A binder for this site on the DUF1902 domain-containing protein from the Cyanobacteriota/Melainabacteria group faced a mixed chemical problem: exposed strands carrying both acidic and basic side chains, bordered by polar loops and a hydrophobic tail. A 94-residue helical minibinder was mutated against this surface, and each candidate was compared with the parent sequence, the best design up to that point. All structures and binding changes were computational predictions, not experimental observations.

Target sequence: MTLNDPRKIYTHATNASSNETGAVLHVRYKGTSRDIALDILEVESGTADDEIKRAVAAFLDTSLDDLKLLVIERHENGNLTMRPPAVFG

Starting binder sequence: SARDREIRRLAEQFRDVYLQVVAGSKDDNVRMMGGFAATVVVELLEALGDPELRAQLRANRKQEIAYFERKRDESSDPNLREALQILIRMFEVL

Predicted structure:
């Protein structure tokens, strides 16, 4: 578990957010899985889907078109997922 | 085809455990990670009929196993741990 290591994904302590909650976005994209802190994306759980997608596209250095079909789910703990639609369950 | 058959068998096992995660967990993080993992199981099943997708998933296999091992090790929910272990096994067979 690396979420609490001394240099966690929030290495930029000077981020504009003053009340960071540690919320993350779990991203499934082009066969990869990763966690991105919302404060690194400079978004919040309530940020509109298209703005979150634009932030993720910039972070991943990819086009918005690659993300347009991904769904964003918001969870009561403040975390998000961005992933292909699933019919499994 | 033996690998394909094993991946399909593991996906059925995943589904059975995943239903316990969805129905039984009061922890939103557990349900969320279960759903995230289910997306990956669907991709692995789709890869059985899509050689380009299969190649992509195989190329990322080591990193994906490490990611889901970390998620498994972070969780105290026995059903989520089992579901993630099945998913890891699917990558190992892929």
């Amino acid at each position: 578990m690396t979420l609490n290591d001394p240099r966690k994904i929030y290495t930029h302590a000077t981020n504009a957010s003053s009340n960071e909650t540690g919320a993350v976005l779990h991203v499934r994209y082009k066969g990869t899985s990763r966690d991105i802190a919302l404060d690194i994306l400079e978004v919040e759980s309530g940020t509109a889907d298209d703005e979150i997608k634009r932030a993720v596209a910039a972070f991943l250095d990819t086009s918005l078109d690659d993300l347009k079909l991904l769904v964003i789910e918001r969870h009561e703990n403040g975390n998000l997922t961005m992933r292909p639609p699933a019919v499994f369950g | 085809s033996a690998r394909d058959r094993e991946i399909r068998r593991l996906a059925e096992q995943f589904r059975d455990v995943y239903l316990q995660v969805v129905a039984g967990s009061k922890d939103d993080n557990v349900r969320m990670m279960g759903g995230f993992a289910a997306t990956v199981v669907v991709e692995l099943l789709e890869a059985l009929g899509d050689p380009e997708l299969r190649a992509q998933l195989r190329a990322n296999r080591k990193q994906e196993i490490a990611y889901f091992e970390r998620k498994r090790d972070e969780s105290s929910d026995p059903n989520l741990r089992e579901a993630l272990q099945i998913l890891i096994r699917m990558f190992e067979v892929l």

Following the binder mutations Arg15→Lys, Val21→Lys, Asp28→Glu and Gly35→Lys, the target was predicted to be bound better than by the starting design. On helix 2, Lys35 supplied a side chain where glycine had none, forming a salt bridge with target Glu73 and lying against Val87 and the like-charged Arg83. The longer Glu28 added a hydrogen bond to target His75. Lys15 stayed against target Phe88, and Lys21 remained outside the interface. The new polar contacts plausibly outweighed a lost hydrogen bond between binder Thr39 and target Arg83. All four mutations were carried forward.

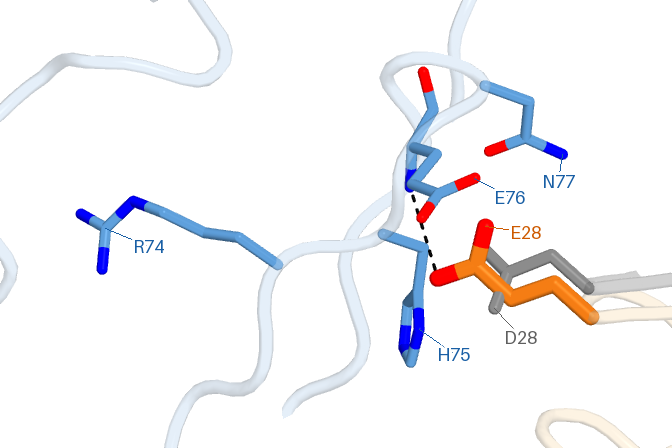
Asp28→Glu beside target His75 and Glu76, with the old side chain gray, the new one orange and target residues blue. Throughout, dashed lines are the polar contacts of just the one model drawn; the description keeps to bonds found in a majority of the models.

After Phe14→Tyr, Glu28→Arg, Val42→Ala and Leu57→Tyr, the predicted affinity was far lower, and no reliable complex emerged. In the parent sequence, Phe14 and Val42 had both rested on target Phe88. Adding a hydroxyl to one and shortening the other may have spoiled this hydrophobic seat, although the other mutations could have contributed.

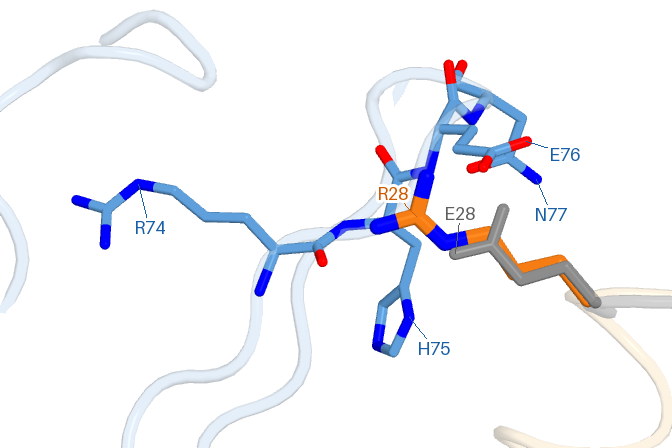
Glu28→Arg, overlaid on the parent pose, near target His75 and Glu76.

Once Leu19→Ala, Phe36→Tyr and Tyr67→His were made, the modelled interaction was undermined. Tyr36 kept its packing and added hydrogen bonds to target Ser33 and the backbone of Val27 and Arg28. On helix 3, however, the smaller His67 lost the tyrosine's contacts with target Arg34 and Asp35, and binder Glu64 loosened its hold on Ser33. These losses may have exceeded the gains.

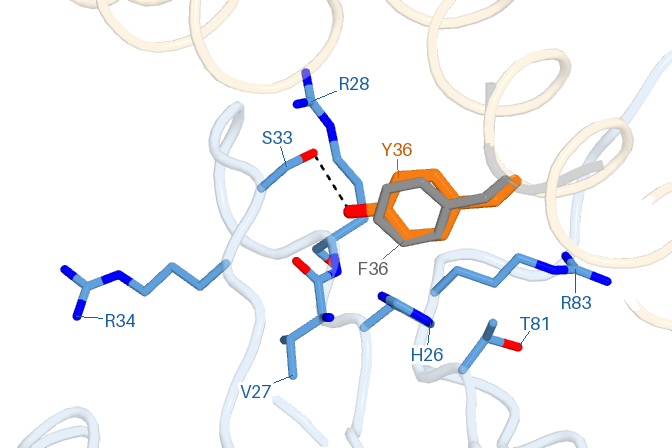
Phe36→Tyr among target Val27, Arg28 and Ser33.

With Glu43→Lys, Asn60→Gln, Phe68→Tyr and Lys71→Arg, the target was expected to be bound far worse than by the parent sequence. The candidate could not be placed with confidence. Binder Glu43 had formed a salt bridge with target Arg28, so reversing its charge probably exchanged attraction for repulsion.

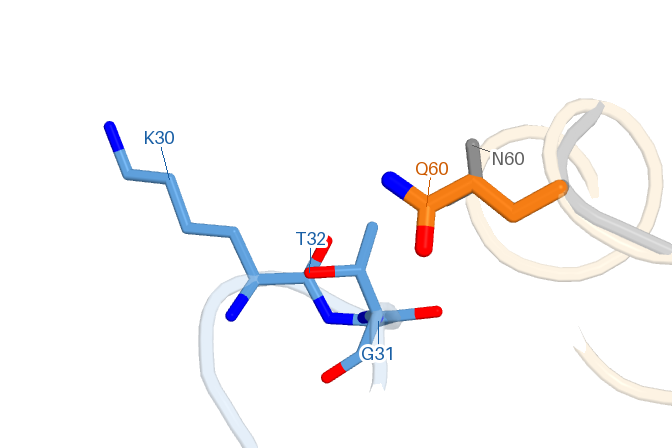
Asn60→Gln, overlaid on the parent pose, near target Gly31.

After Thr39→Glu, Gln56→Ser, Gln63→Ser and Glu64→Leu, the computed affinity fell sharply, leaving the binding geometry uncertain. Leucine could reproduce neither the salt bridge from Glu64 to target Arg28 nor its hydrogen bonds to Ser33. A longer, charged residue at binder position 39 may also have fitted poorly beside target Pro84 and Ala86.

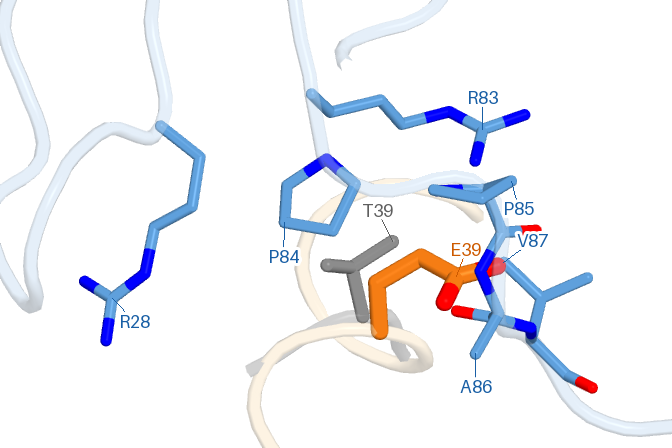
Thr39→Glu, overlaid on the parent pose, near target Arg83, Pro84 and Ala86.

Once Lys15→Asp, Ala38→Glu, Val42→Ala and Asn60→Ser were introduced, the predicted interaction was severely weakened. Binder positions 15, 38 and 42 all lost contact with target Phe88, as did the unchanged Phe14, whereas Ser60 preserved the hydrogen bond to the backbone of target Gly31. New carboxylates and reduced nonpolar bulk had probably made the pocket inhospitable to an aromatic ring.

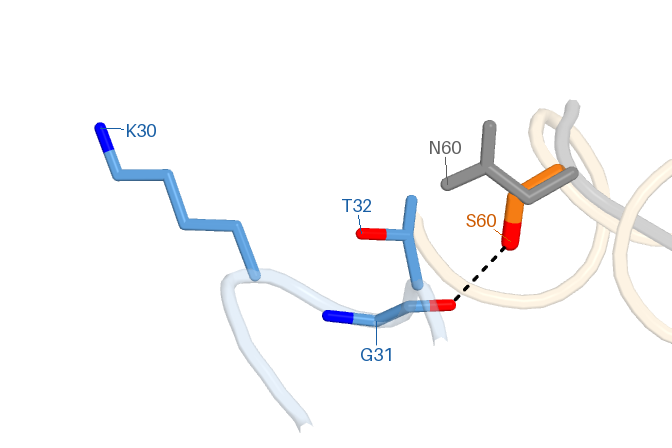
Asn60→Ser beside target Lys30, Gly31 and Thr32.

Following Asn29→Ser, Ala38→Met, Glu43→Trp and Lys71→Ala, predicted binding was far worse, with no dependable pose. The mutations removed binder side chains that had formed salt bridges with target Arg28 and Asp35, and methionine may have crowded target Phe88 where alanine had fitted. These effects could not be separated.

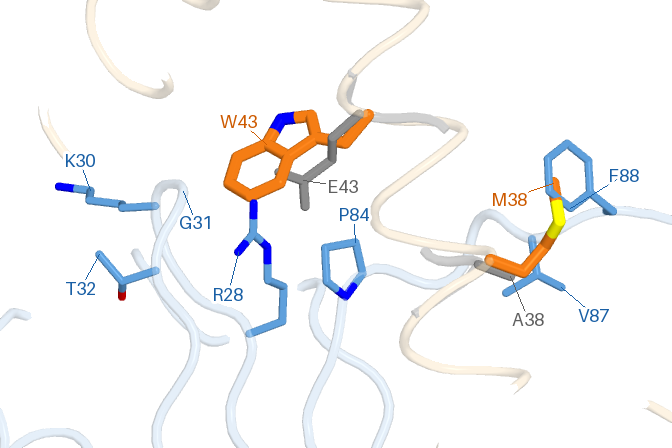
Glu43→Trp and Ala38→Met, overlaid on the parent pose, with target Arg28 and Phe88.

After Glu28→Leu, Glu43→Ala, Leu57→Tyr and Tyr67→His, the modelled affinity was much lower, and the complex was poorly defined. Alanine could not pair with target Arg28 as Glu43 had, and His67 had previously failed to reach target Asp35. Either deficit could have contributed.

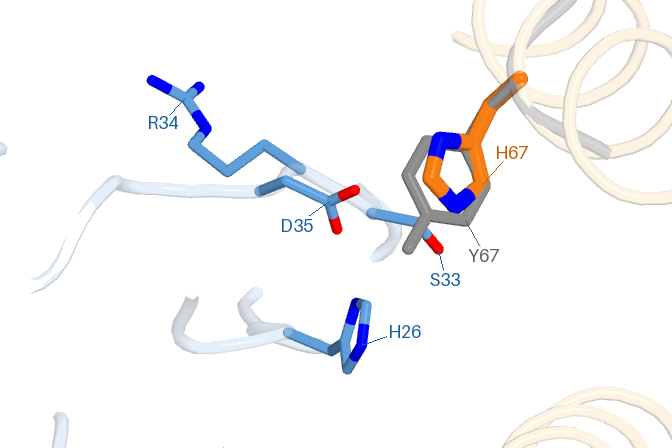
Tyr67→His, overlaid on the parent pose, near target Ser33, Arg34 and Asp35.

Once Arg8→Leu, Gly24→Asn, Met33→Pro and Ala66→Glu were made, the predicted interaction was strengthened. Pro33, early in helix 2, gave up the methionine's contact with target His26, and the other mutated residues lay off the interface. Binder Leu45 newly met target Phe88, while Glu28 lost its hydrogen bond to target His75 and Met32 its contact with target Thr81. The contacts did not readily explain the gain. This candidate became the parent sequence.

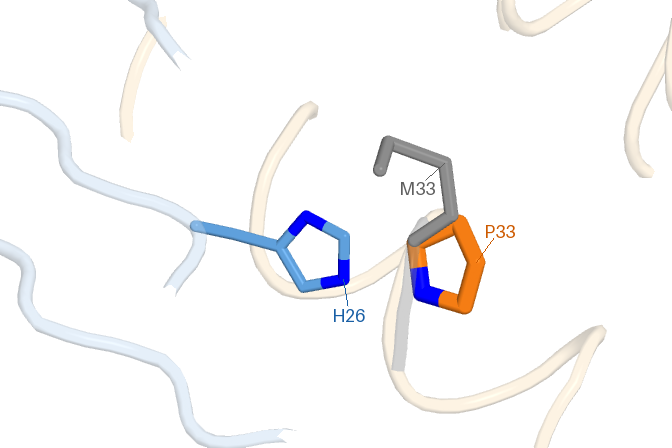
Met33→Pro near target His26.

Following Tyr18→Phe, Phe36→Tyr, Glu64→Lys and Tyr67→Val, the target was predicted to be bound far more weakly, in no well-defined orientation. Lys64 put a positive charge where glutamate had paired with target Arg28, and Val67 lacked the reach and hydroxyl that had engaged target Asp35. Together they may have released helix 3 from the strand.

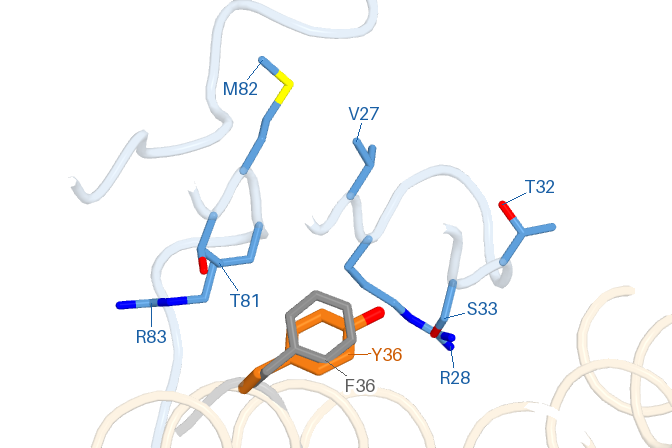
Phe36→Tyr, overlaid on the parent pose, among target Val27, Arg28 and Thr81.

After Val17→Leu, Leu44→Phe and Glu46→Gln, the computed affinity was higher. None of these positions on helices 1 and 2 consistently touched the target before or after. Elsewhere, binder Glu28 and Gln56 gained hydrogen bonds to the target backbone at Asn77 and Gly31, respectively, and Thr39 settled against target Arg28, although Leu57 lost contact with Gly31. Altered packing within the binder may have adjusted how its helices met the site. All three mutations were carried forward.

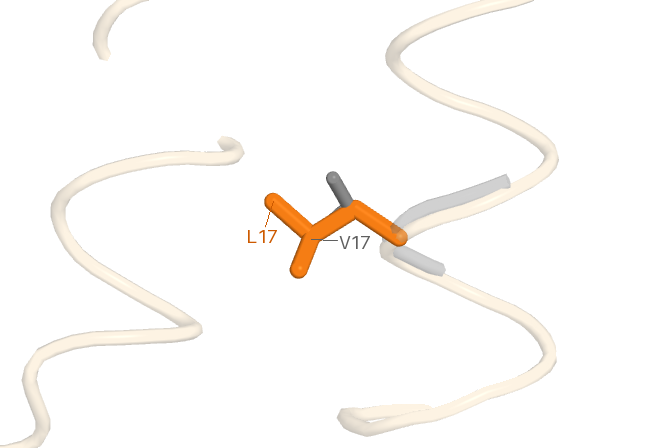
Val17→Leu, with no target residue close enough to be drawn.

Once Phe14→Tyr, Tyr18→Lys, Glu28→Asn and Glu64→Val were introduced, the modelled interaction was badly undermined, and no trustworthy pose was found. Lys18 removed an aromatic wall beside target Phe88, while Val64 could not make the glutamate's polar contacts with target Arg28 and Ser33. Both regions of the interface probably suffered.

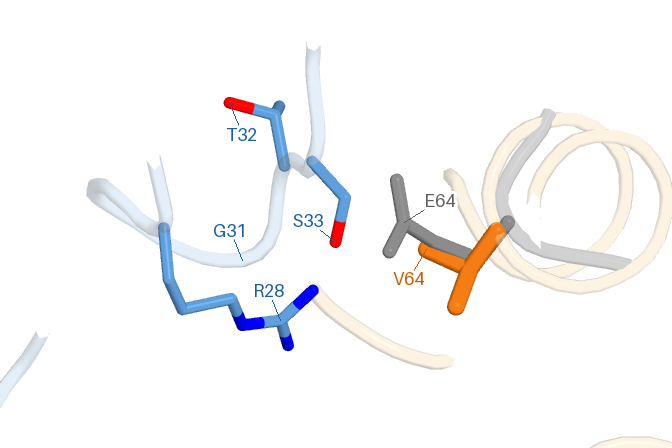
Glu64→Val, overlaid on the parent pose, near target Arg28 and Ser33.

With Asn29→Gln, Thr39→Gln and Gln63→Tyr, the target was expected to be bound worse than by the parent sequence. Gln29 only grazed target Asn77, to which asparagine had been hydrogen-bonded. Gln39 lay against target Pro84 and Ala86 but lacked the threonine's hydrogen bonds to their backbone. Tyr63 gained packing and a backbone hydrogen bond at target Ser33, apparently too little to compensate.

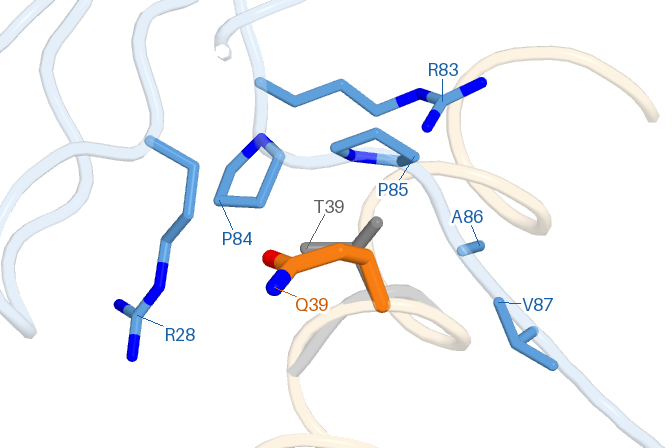
Thr39→Gln beside target Arg83, Pro84 and Ala86.

After Phe36→Arg, Asn60→Ser, Gln63→Ile and Glu64→Gly, the computed affinity was far lower, with no reliable placement. Binder Phe36 had covered target His26, Val27, Arg28, Ser33 and Thr81. Arginine there would have brought positive charge beside target Arg28 just as its binder partner Glu64 was removed, a likely source of repulsion.

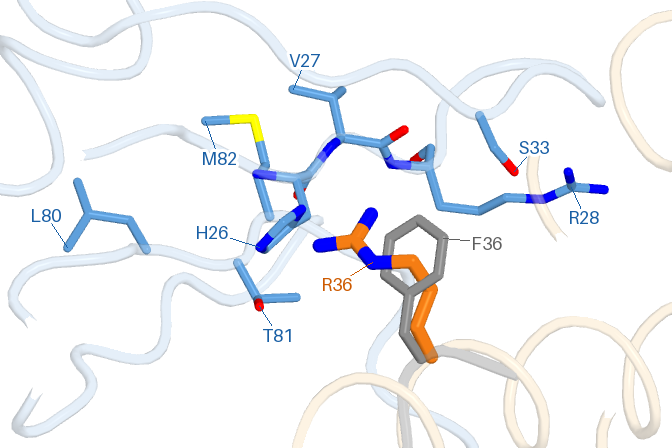
Phe36→Arg, overlaid on the parent pose, among target His26, Arg28 and Thr81.

Once Thr39→Asp, Val42→Ile and Gln56→Glu were made, the predicted interaction was weakened. Glu56 retained the glutamine's contacts, and Asp39 formed a salt bridge with target Arg83 but lost the backbone hydrogen bonds to Pro84 and Ala86. Ile42 no longer held the target's tail, and binder Phe14, Lys15 and Tyr18 all parted from target Phe88. The new ion pair seemed a poor exchange for that hydrophobic packing.

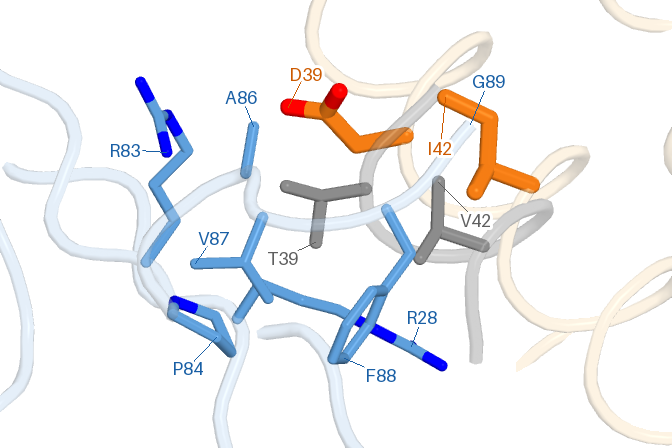
Thr39→Asp and Val42→Ile with target Arg83, Val87 and Phe88.

Following Lys15→Leu, Thr39→Asp and Glu64→Phe, predicted binding was far worse, and the pose was unresolved. Asp39 had already failed to reproduce the threonine's backbone hydrogen bonds, and phenylalanine could not form a salt bridge with target Arg28. Every candidate lacking Glu64 had fared similarly, although none changed it alone.

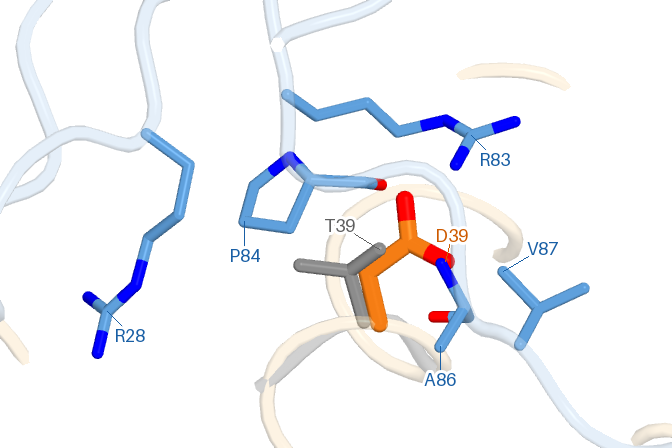
Thr39→Asp, overlaid on the parent pose, near target Arg83, Pro84 and Ala86.

After Glu28→Leu, Asn29→Ser, Leu45→Met and Lys71→Gln, the computed affinity was about the same, and the parent sequence was retained. Leu28 lay against target His75, Glu76 and Asn77 without hydrogen bonding, Ser29 lost contact with target Asn77, and Met45 and Gln71 only brushed target Phe88 and Asp35, respectively. The lost contacts may have contributed little, or relief of repulsion with target Glu76 may have offset them.

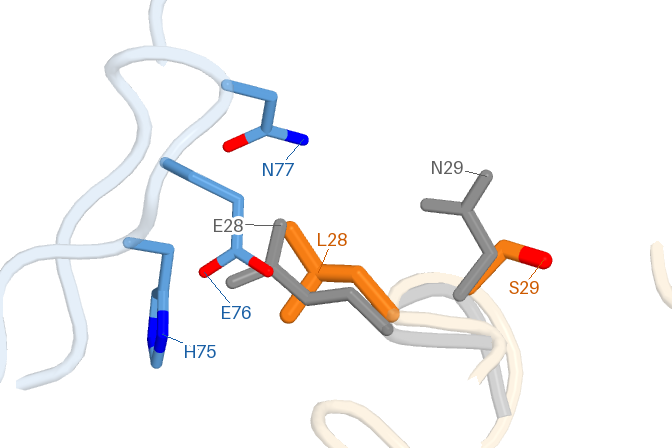
Glu28→Leu and Asn29→Ser near target His75, Glu76 and Asn77, with the parent overlaid on the new pose.

The best design overall was the candidate that added Val17→Leu, Leu44→Phe and Glu46→Gln to the two sets of mutations retained earlier. It was predicted to bind far better than the starting design, with a confidently modelled interface.

Final binder sequence: SARDREILRLAEQFKDLYLQKVANSKDENVRMPGKFAATVVVEFLQALGDPELRAQLRANRKQEIEYFERKRDESSDPNLREALQILIRMFEVL

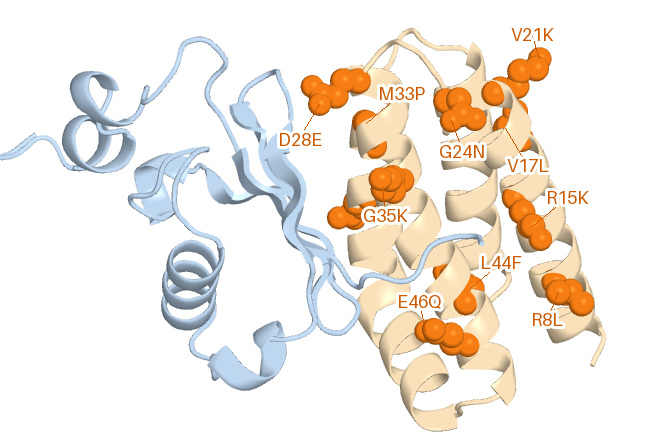
The final complex, with the target pale blue, the binder pale orange and side chains that differ from the start as orange spheres.

Because mutations came in groups, individual roles remained inferences. The predictions favored glutamates at binder positions 43 and 64 to pair with target Arg28, binder Phe36 lying across the strands, and Tyr67 reaching target Asp35. For target Phe88, they favored a largely nonpolar pocket of binder Phe14, Tyr18, Ala38, Val41 and Val42, with the small hydroxyl-bearing Thr39 securing the nearby target backbone. Lys35 opposite target Glu73 accompanied a gain, while binder positions 28, 29, 45 and 71 tolerated a joint change. The predictions disfavored removing the acids around target Arg28, placing positive charge near it, adding carboxylates to the pocket for target Phe88, and trading established packing for a new hydrogen bond or salt bridge.